# Mutating a nanobody against a DUF2147 domain-containing protein

Target, a DUF2147 domain-containing protein from Alphaproteobacteria: MKPVLFTLVSLALAAGSAAADPLDVFGTFATEEENSHVEIADCGDGSPCGTIVWIDPASVSEGKTPETATDADGKKILGLTMLQGFEKKAKGWADGTIYNPKEGKTYGSRIKRLDDGVLEVKGCIGPLCKTQLWKPVS

Starting nanobody, numbered sequentially along its chain: QLQLVESGGGLVQAGGSLRLSCTASGSTYSMGWFRQGPGKEREFVASIRWKSGSTYYADSVKGRFTISRDNAKNTLYLQMNSLKSEDTAVYYCAAKLGPSLRVGDLHWGKGTRVTVSS

Computed backbone of the complex, before any changes:
């Protein structure tokens, strides 16, 4: 009596996403609330800078447009550099700053690219950090 | 007014080496090199964060070029090894005075010509 073992070979399609390099933080990203886009580009020295390049019209205050929206200090938000000053580390960019235009406050920052292509953005006061996940814009 | 004075350009055979220098008249946040080849836009080559010494390189030059600084002399260096014909360009010393990115906010030297003959 022979037991017939029927093995189903599942053909796993390896969708080869390039493994994320945590240092490759460049590109355009939607903030976690998805009300603005930040373009991360070379800061003129090989380090990343993030600039607000789009604001959802539905998210601006009454009497304002994306072009006229201002931060807590009255500065124009569109075109504002809000990520800067990063140092390269083995697993990401650290010792930078992130500016929150709603609060008018600047925090210490770290950024890295996660394996799923999402950008991890931390804003910190000393050891206390808040983490946001920013999705790439296509 | 910040002044940046480059030197060290010249003609060199492919596979050869050159060392560029740039002296700054004052303090900087970072200094670096850009280059502009014939018919091309100016492109980033390498930079160094002045206080920390952290270095940054374009992929096209990694492993061949080394950027360094002498804090006491306010002088930036670029050691260029294994030179290729595509490295032919005017090399510009550049400086940032702060961490923020502003279009046109880089300070530039007059440039020094590097020609790599094949």
């Amino acid at each position: 009596m022979k037991p017939v073992l029927f093995t189903l070979v599942s053909l796993a399609l390896a969708a080869g996403s390039a493994a994320a390099d945590p240092l490759d933080v460049f590109g355009t990203f939607a903030t976690e609330e998805e009300n603005s886009h930040v373009e991360i580009a070379d800061c003129g020295d090989g380090s990343p800078c993030g600039t607000i390049v789009w604001i959802d019209p539905a998210s601006v205050s009454e009497g304002k447009t994306p072009e006229t929206a201002t931060d807590a200090d009255g500065k124009k938000i569109l075109g504002l550099t809000m990520l800067q000053g990063f140092e390269k580390k083995a697993k990401g960019w650290a010792d930078g700053t992130i500016y929150n235009p709603k609060e008018g406050k600047t925090y210490g920052s770290r950024i890295k690219r996660l394996d799923d292509g999402v950008l991890e953005v931390k804003g910190c006061i000393g050891p206390l950090c808040k983490t946001q996940l920013w999705k790439p814009v296509s | 007014q910040l002044q940046l004075v480059e030197s060290g350009g010249g003609l060199v055979q492919a596979g050869g080496s050159l060392r560029l220098s740039c002296t700054a008249s004052g303090s900087t946040y970072s200094m670096g090199w850009f280059r502009q080849g014939p018919g091309k836009e100016r492109e980033f080559v390498a930079s160094i964060r002045w206080k920390s010494g952290s270095t940054y390189y374009a992929d096209s030059v990694k492993g061949r070029f080394t950027i360094s600084r002498d804090n006491a002399k306010n002088t930036l260096y670029l050691q260029m090894n294994s030179l290729k014909s595509e490295d032919t360009a005017v090399y510009y010393c550049a400086a940032k005075l702060g961490p923020s990115l502003r279009v046109g906010d880089l300070h530039w030297g007059k440039g020094t010509r590097v020609t790599v003959s094949s």

All structures and outcomes here are computed, with binding judged by scoring predicted interfaces rather than by experiment.

## S54M

The first candidate puts methionine in place of binder S54, which hydrogen-bonds to target E87. The mutation is expected to reduce affinity, so the starting design remains the incumbent. No reliable binding pose emerges. Methionine is longer and lacks a hydroxyl, which probably suits it poorly to a place beside a carboxylate.

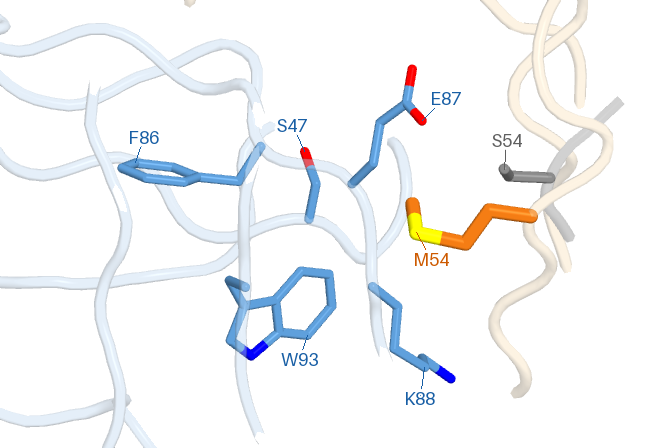
S54M near target E87, K88 and W93, with the old side chain gray, the new one orange and target residues blue. In every panel, a dashed line is a polar contact in that particular model; only those that persist from model to model count as bonds in the text.

## K96Y

Binder K96, here changed to tyrosine, hydrogen-bonds to the backbone of target C43 and rests against D45 in the same loop. The candidate is far inferior by the score, and its placement is uncertain. A rigid, neutral ring is probably a poor substitute for a flexible cation beside this acidic loop.

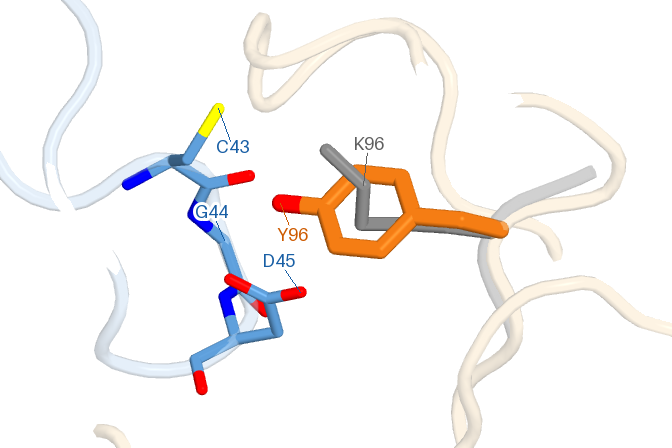
K96Y, overlaid on the incumbent's pose, with target C43, G44 and D45.

## S54N+V103G

Binder S54 bonds to target E87, whereas binder V103 makes no lasting contact. Changing them to asparagine and glycine is expected to help, and both mutations pass into the new incumbent. N54 keeps the hydrogen bond to target E87 and adds another to the backbone of target K88, while G103 remains unengaged. An amide's ability to both donate and accept hydrogen bonds may explain the gain, but neither mutation is tested alone.

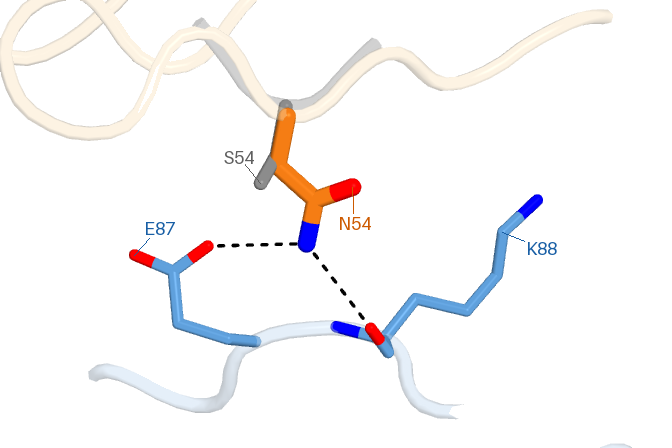
S54N with target E87 and K88.

## K96G

Glycine removes the side chain of binder K96, the residue that meets target C43 and D45. This is predicted to diminish binding sharply, leaving no dependable pose. Since both tyrosine and glycine fare badly, lysine's charge and reach seem to matter, and crowding alone is an unlikely explanation.

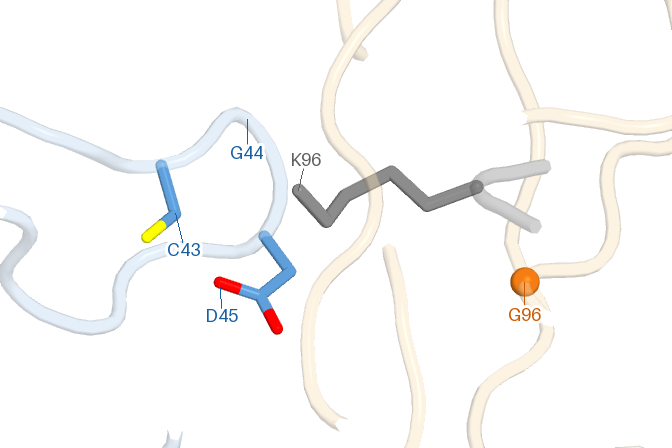
K96G beside target C43, G44 and D45.

## S100L+L101M

Binder S100 grazes target C43, C49 and Q84, and its neighbor L101 lies against the two cysteines. Substituting leucine and methionine is expected to hurt greatly. The new contacts cannot be established. Both side chains are nonpolar, so the trouble may lie in extra bulk at 100 or altered shape at 101.

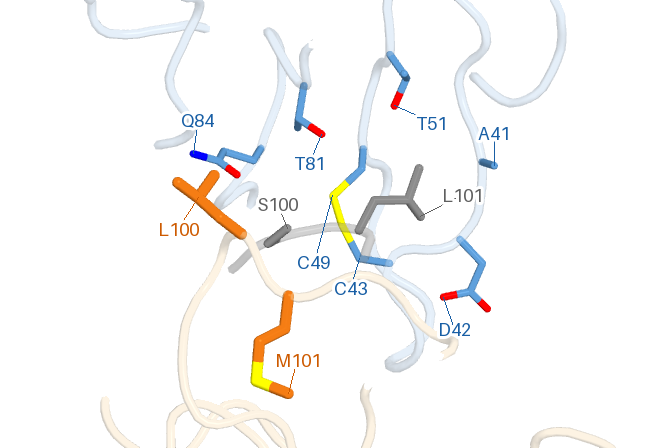
S100L+L101M, superimposed on the incumbent's pose, near target C43, C49 and Q84.

## S47E+T55D

This candidate places acids at binder S47, which sits against target D45 and hydrogen-bonds to its backbone, and at binder T55, which brushes target K88. It is markedly inferior by the score and has no trustworthy pose. Glutamate could crowd and repel target D45, though the aspartate may also contribute.

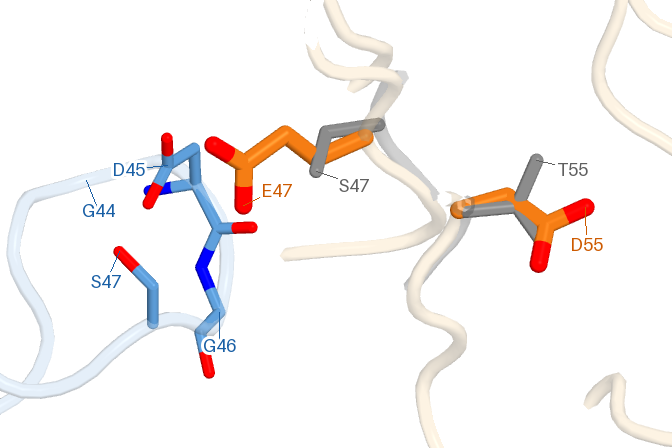
S47E+T55D, laid over the incumbent's pose, with target G44, D45, G46 and S47.

## R49N

Binder R49 forms salt bridges with target D45 and E87, leans on E87, and hydrogen-bonds to target S47 and the F86 backbone. Replacing it with asparagine is expected to reduce affinity substantially. The complex is no longer modelled with confidence, plausibly because a short, neutral amide can neither span the two acids nor offset their charge.

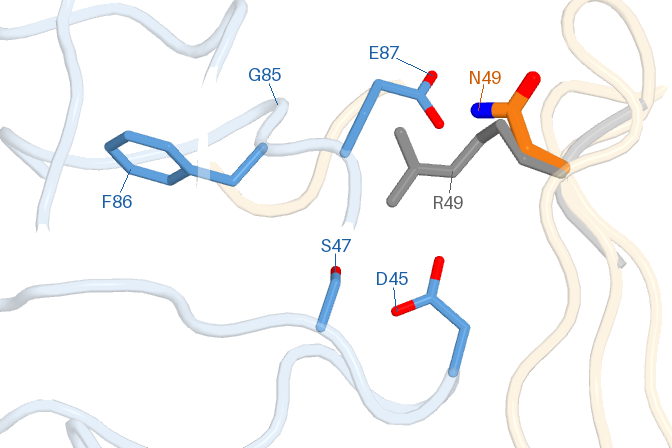
R49N, overlaid on the incumbent's pose, among target D45, S47, F86 and E87.

## S47R+T55D

Binder S47, bonded to the backbone of target D45, now becomes arginine, while binder T55, just touching target K88, becomes aspartate. Predicted binding diminishes steeply, and the pose is unresolved. Neither charge at 47 is favored, which suggests limited room, but both candidates carry T55D and that could be responsible instead.

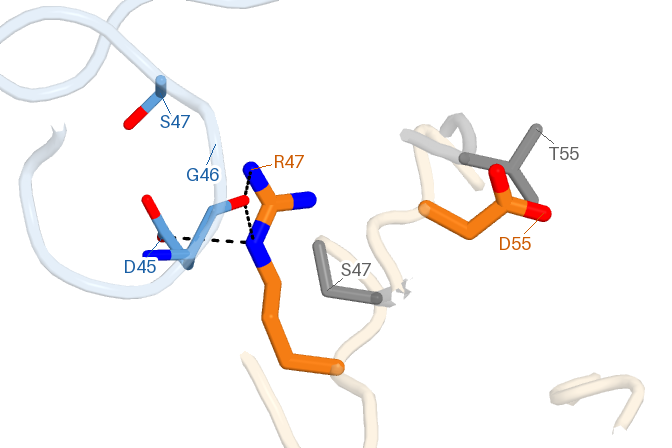
S47R+T55D with target D45, G46 and S47.

## S30R+S52R

Arginines replace binder S30, which touches and hydrogen-bonds to target D45, and binder S52, which hydrogen-bonds to target E87. The pair is expected to hurt severely, and no clear binding geometry remains. The charges are complementary to the target's, but arginine may be too large for one or both serine sites.

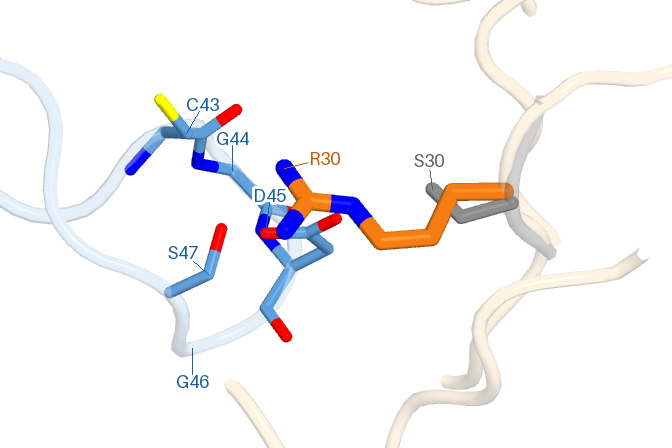
S30R, superimposed on the incumbent's pose, along the target loop from C43 to S47.

## R49H

Histidine takes the place of binder R49, the bridge between target D45 and E87. By the score, this candidate is far inferior to the incumbent. Its contacts are uncertain, but a shorter, mostly uncharged ring probably cannot reproduce arginine's network.

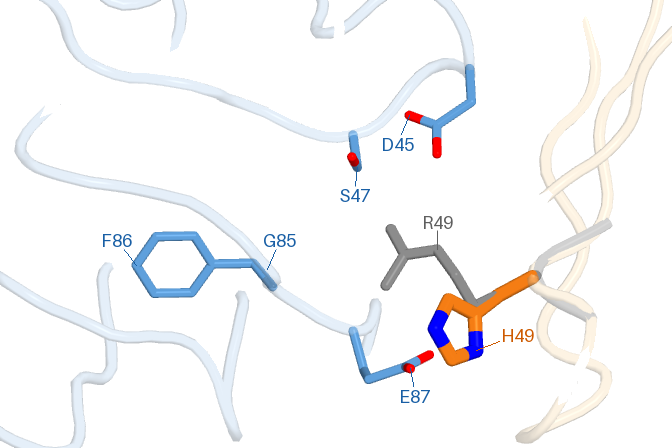
R49H, laid over the incumbent's pose, near target D45, S47, F86 and E87.

## R49N+S100R

This candidate removes arginine from binder position 49, beside target D45 and E87, and introduces it at binder S100, which skims target C43, C49 and Q84. Affinity is expected to fall greatly, with no settled pose. Net charge is preserved, suggesting that where the arginine sits matters more than the total.

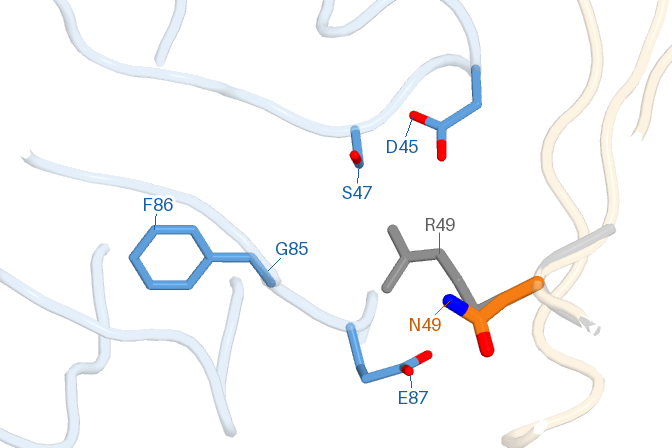
R49N, placed in the incumbent's pose, with target D45, S47, F86 and E87.

## S30D+S100T

Binder S30, a hydrogen-bond partner of target D45, becomes aspartate, and binder S100, at the edge of the target's cysteines, becomes threonine. The combination is predicted to diminish binding strongly and yields no reliable complex. Repulsion between binder D30 and target D45 is a reasonable inference, although the threonine's effect cannot be separated.

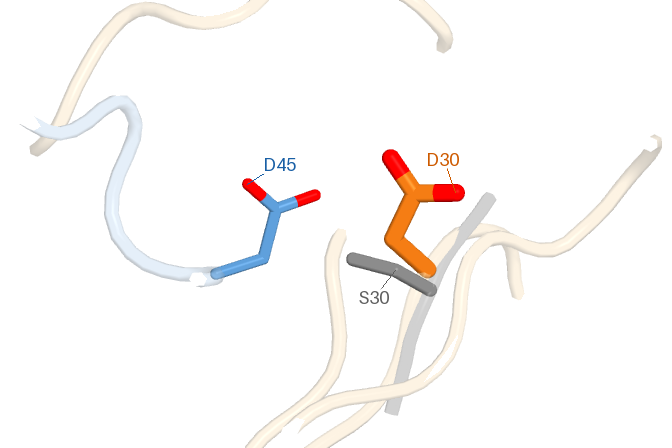
S30D, overlaid on the incumbent's pose, beside target D45.

## S30Y+K96D

Binder S30 and K96 both touch target D45, and K96 also bonds to the backbone of target C43. Exchanging them for tyrosine and aspartate is expected to hurt badly. The resulting arrangement is unclear. Charge reversal beside the acidic loop is a likely cost, and the ring may add crowding.

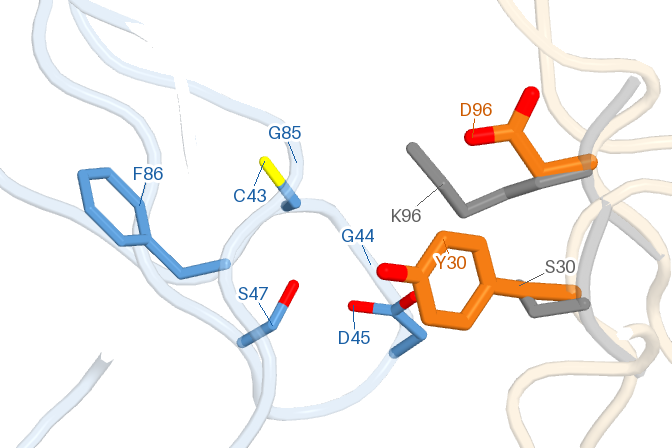
S30Y+K96D, superimposed on the incumbent's pose, near target C43, D45, S47 and F86.

## R49D+L101E

Acids replace binder R49, paired with target D45 and E87, and binder L101, resting on target C43 and C49. The result is greatly inferior by the score and cannot be positioned with confidence. Aspartate probably turns attraction into repulsion, while glutamate brings charge to a nonpolar contact; either might suffice.

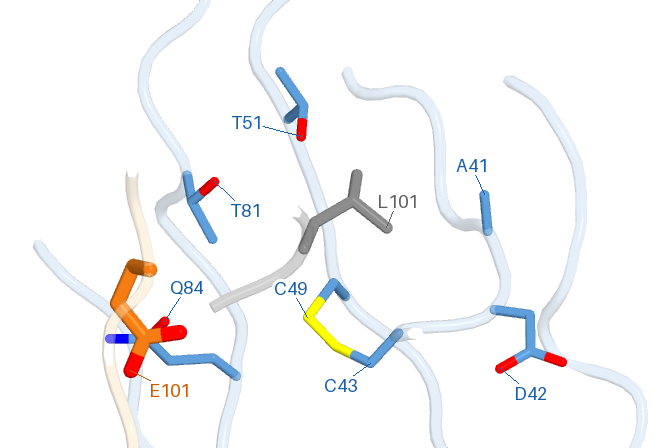
L101E, laid over the incumbent's pose, near target D42, C43, C49 and Q84.

## S30Y+S52N

Binder S30 and S52 hydrogen-bond to target D45 and E87, respectively. Tyrosine and asparagine in their places are expected to reduce affinity sharply. No convincing pose is found. Both can still donate hydrogen bonds, so size or geometry at either site may be the obstacle.

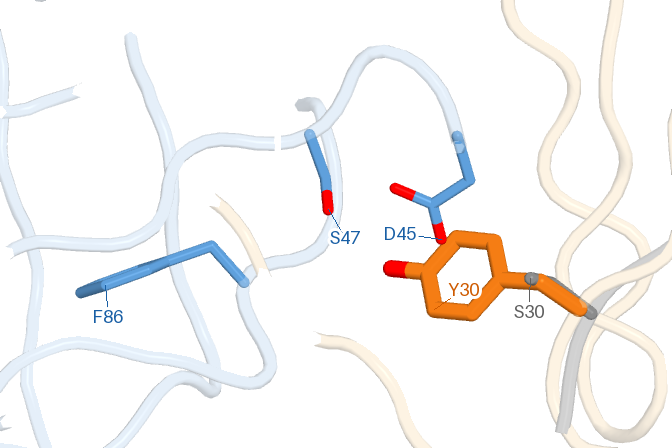
S30Y, placed in the incumbent's pose, with target D45, S47 and F86.

## Y56N

Binder Y56 lies against target G46, K88 and W93. Changing it to asparagine is predicted to boost binding greatly, and this candidate becomes the incumbent. N56 gives up target W93 but stays against G46, and it hydrogen-bonds to target K88 and the D45 backbone. Nearby, binder N54 trades its hydrogen bond with target E87 for a packing contact. A compact amide seems to suit this polar surface better than a ring does, perhaps because it links the acidic loop to the strand carrying K88.

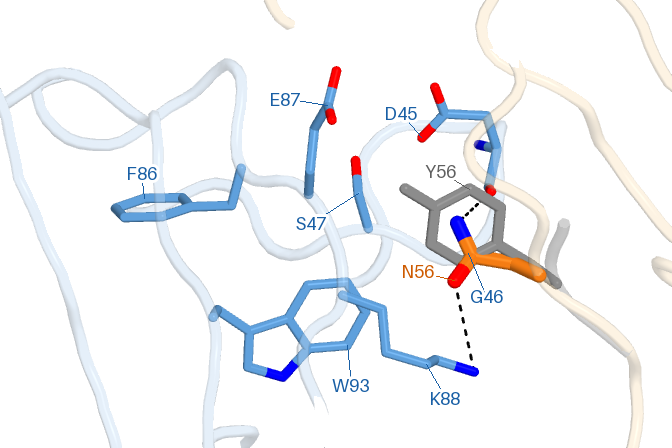
Y56N among target D45, G46, K88 and W93.

## S54N+Y56N+V103G

The best design carries these three mutations and is far superior to the start by the score, although its predicted interface is only moderately confident.

Final nanobody: QLQLVESGGGLVQAGGSLRLSCTASGSTYSMGWFRQGPGKEREFVASIRWKSGNTNYADSVKGRFTISRDNAKNTLYLQMNSLKSEDTAVYYCAAKLGPSLRGGDLHWGKGTRVTVSS

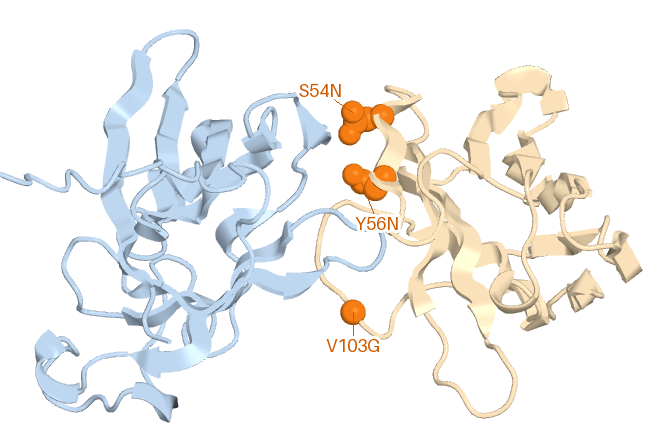
The whole final complex, with the target pale blue, the binder pale orange and the S54N, Y56N and V103G sites as orange spheres.

## What this target wants from a binder

The predictions favor precisely placed positive charge around the target's C43–S47 loop and E87. Binder R49 spans target D45 and E87, and binder K96 reaches the backbone of target C43. Both positions appear to need a long, cationic side chain, since every single replacement tried is expected to hurt greatly.

Around them, small polar side chains are favored: serine at binder 30, 47 and 52, and asparagine at 54 and 56. The evidence is cleanest for N56, as the serines are changed only in double mutants and N54 arrives with G103, which has no evident interface role. Nonpolar contact comes from binder L101 against target C43, and from the untested binder F44 against target D45 and G46.

The predictions argue against methionine at 54 and, with less certainty about individual positions, against acids facing target D45 or the cysteines and bulky replacements for the interface serines, even positively charged ones.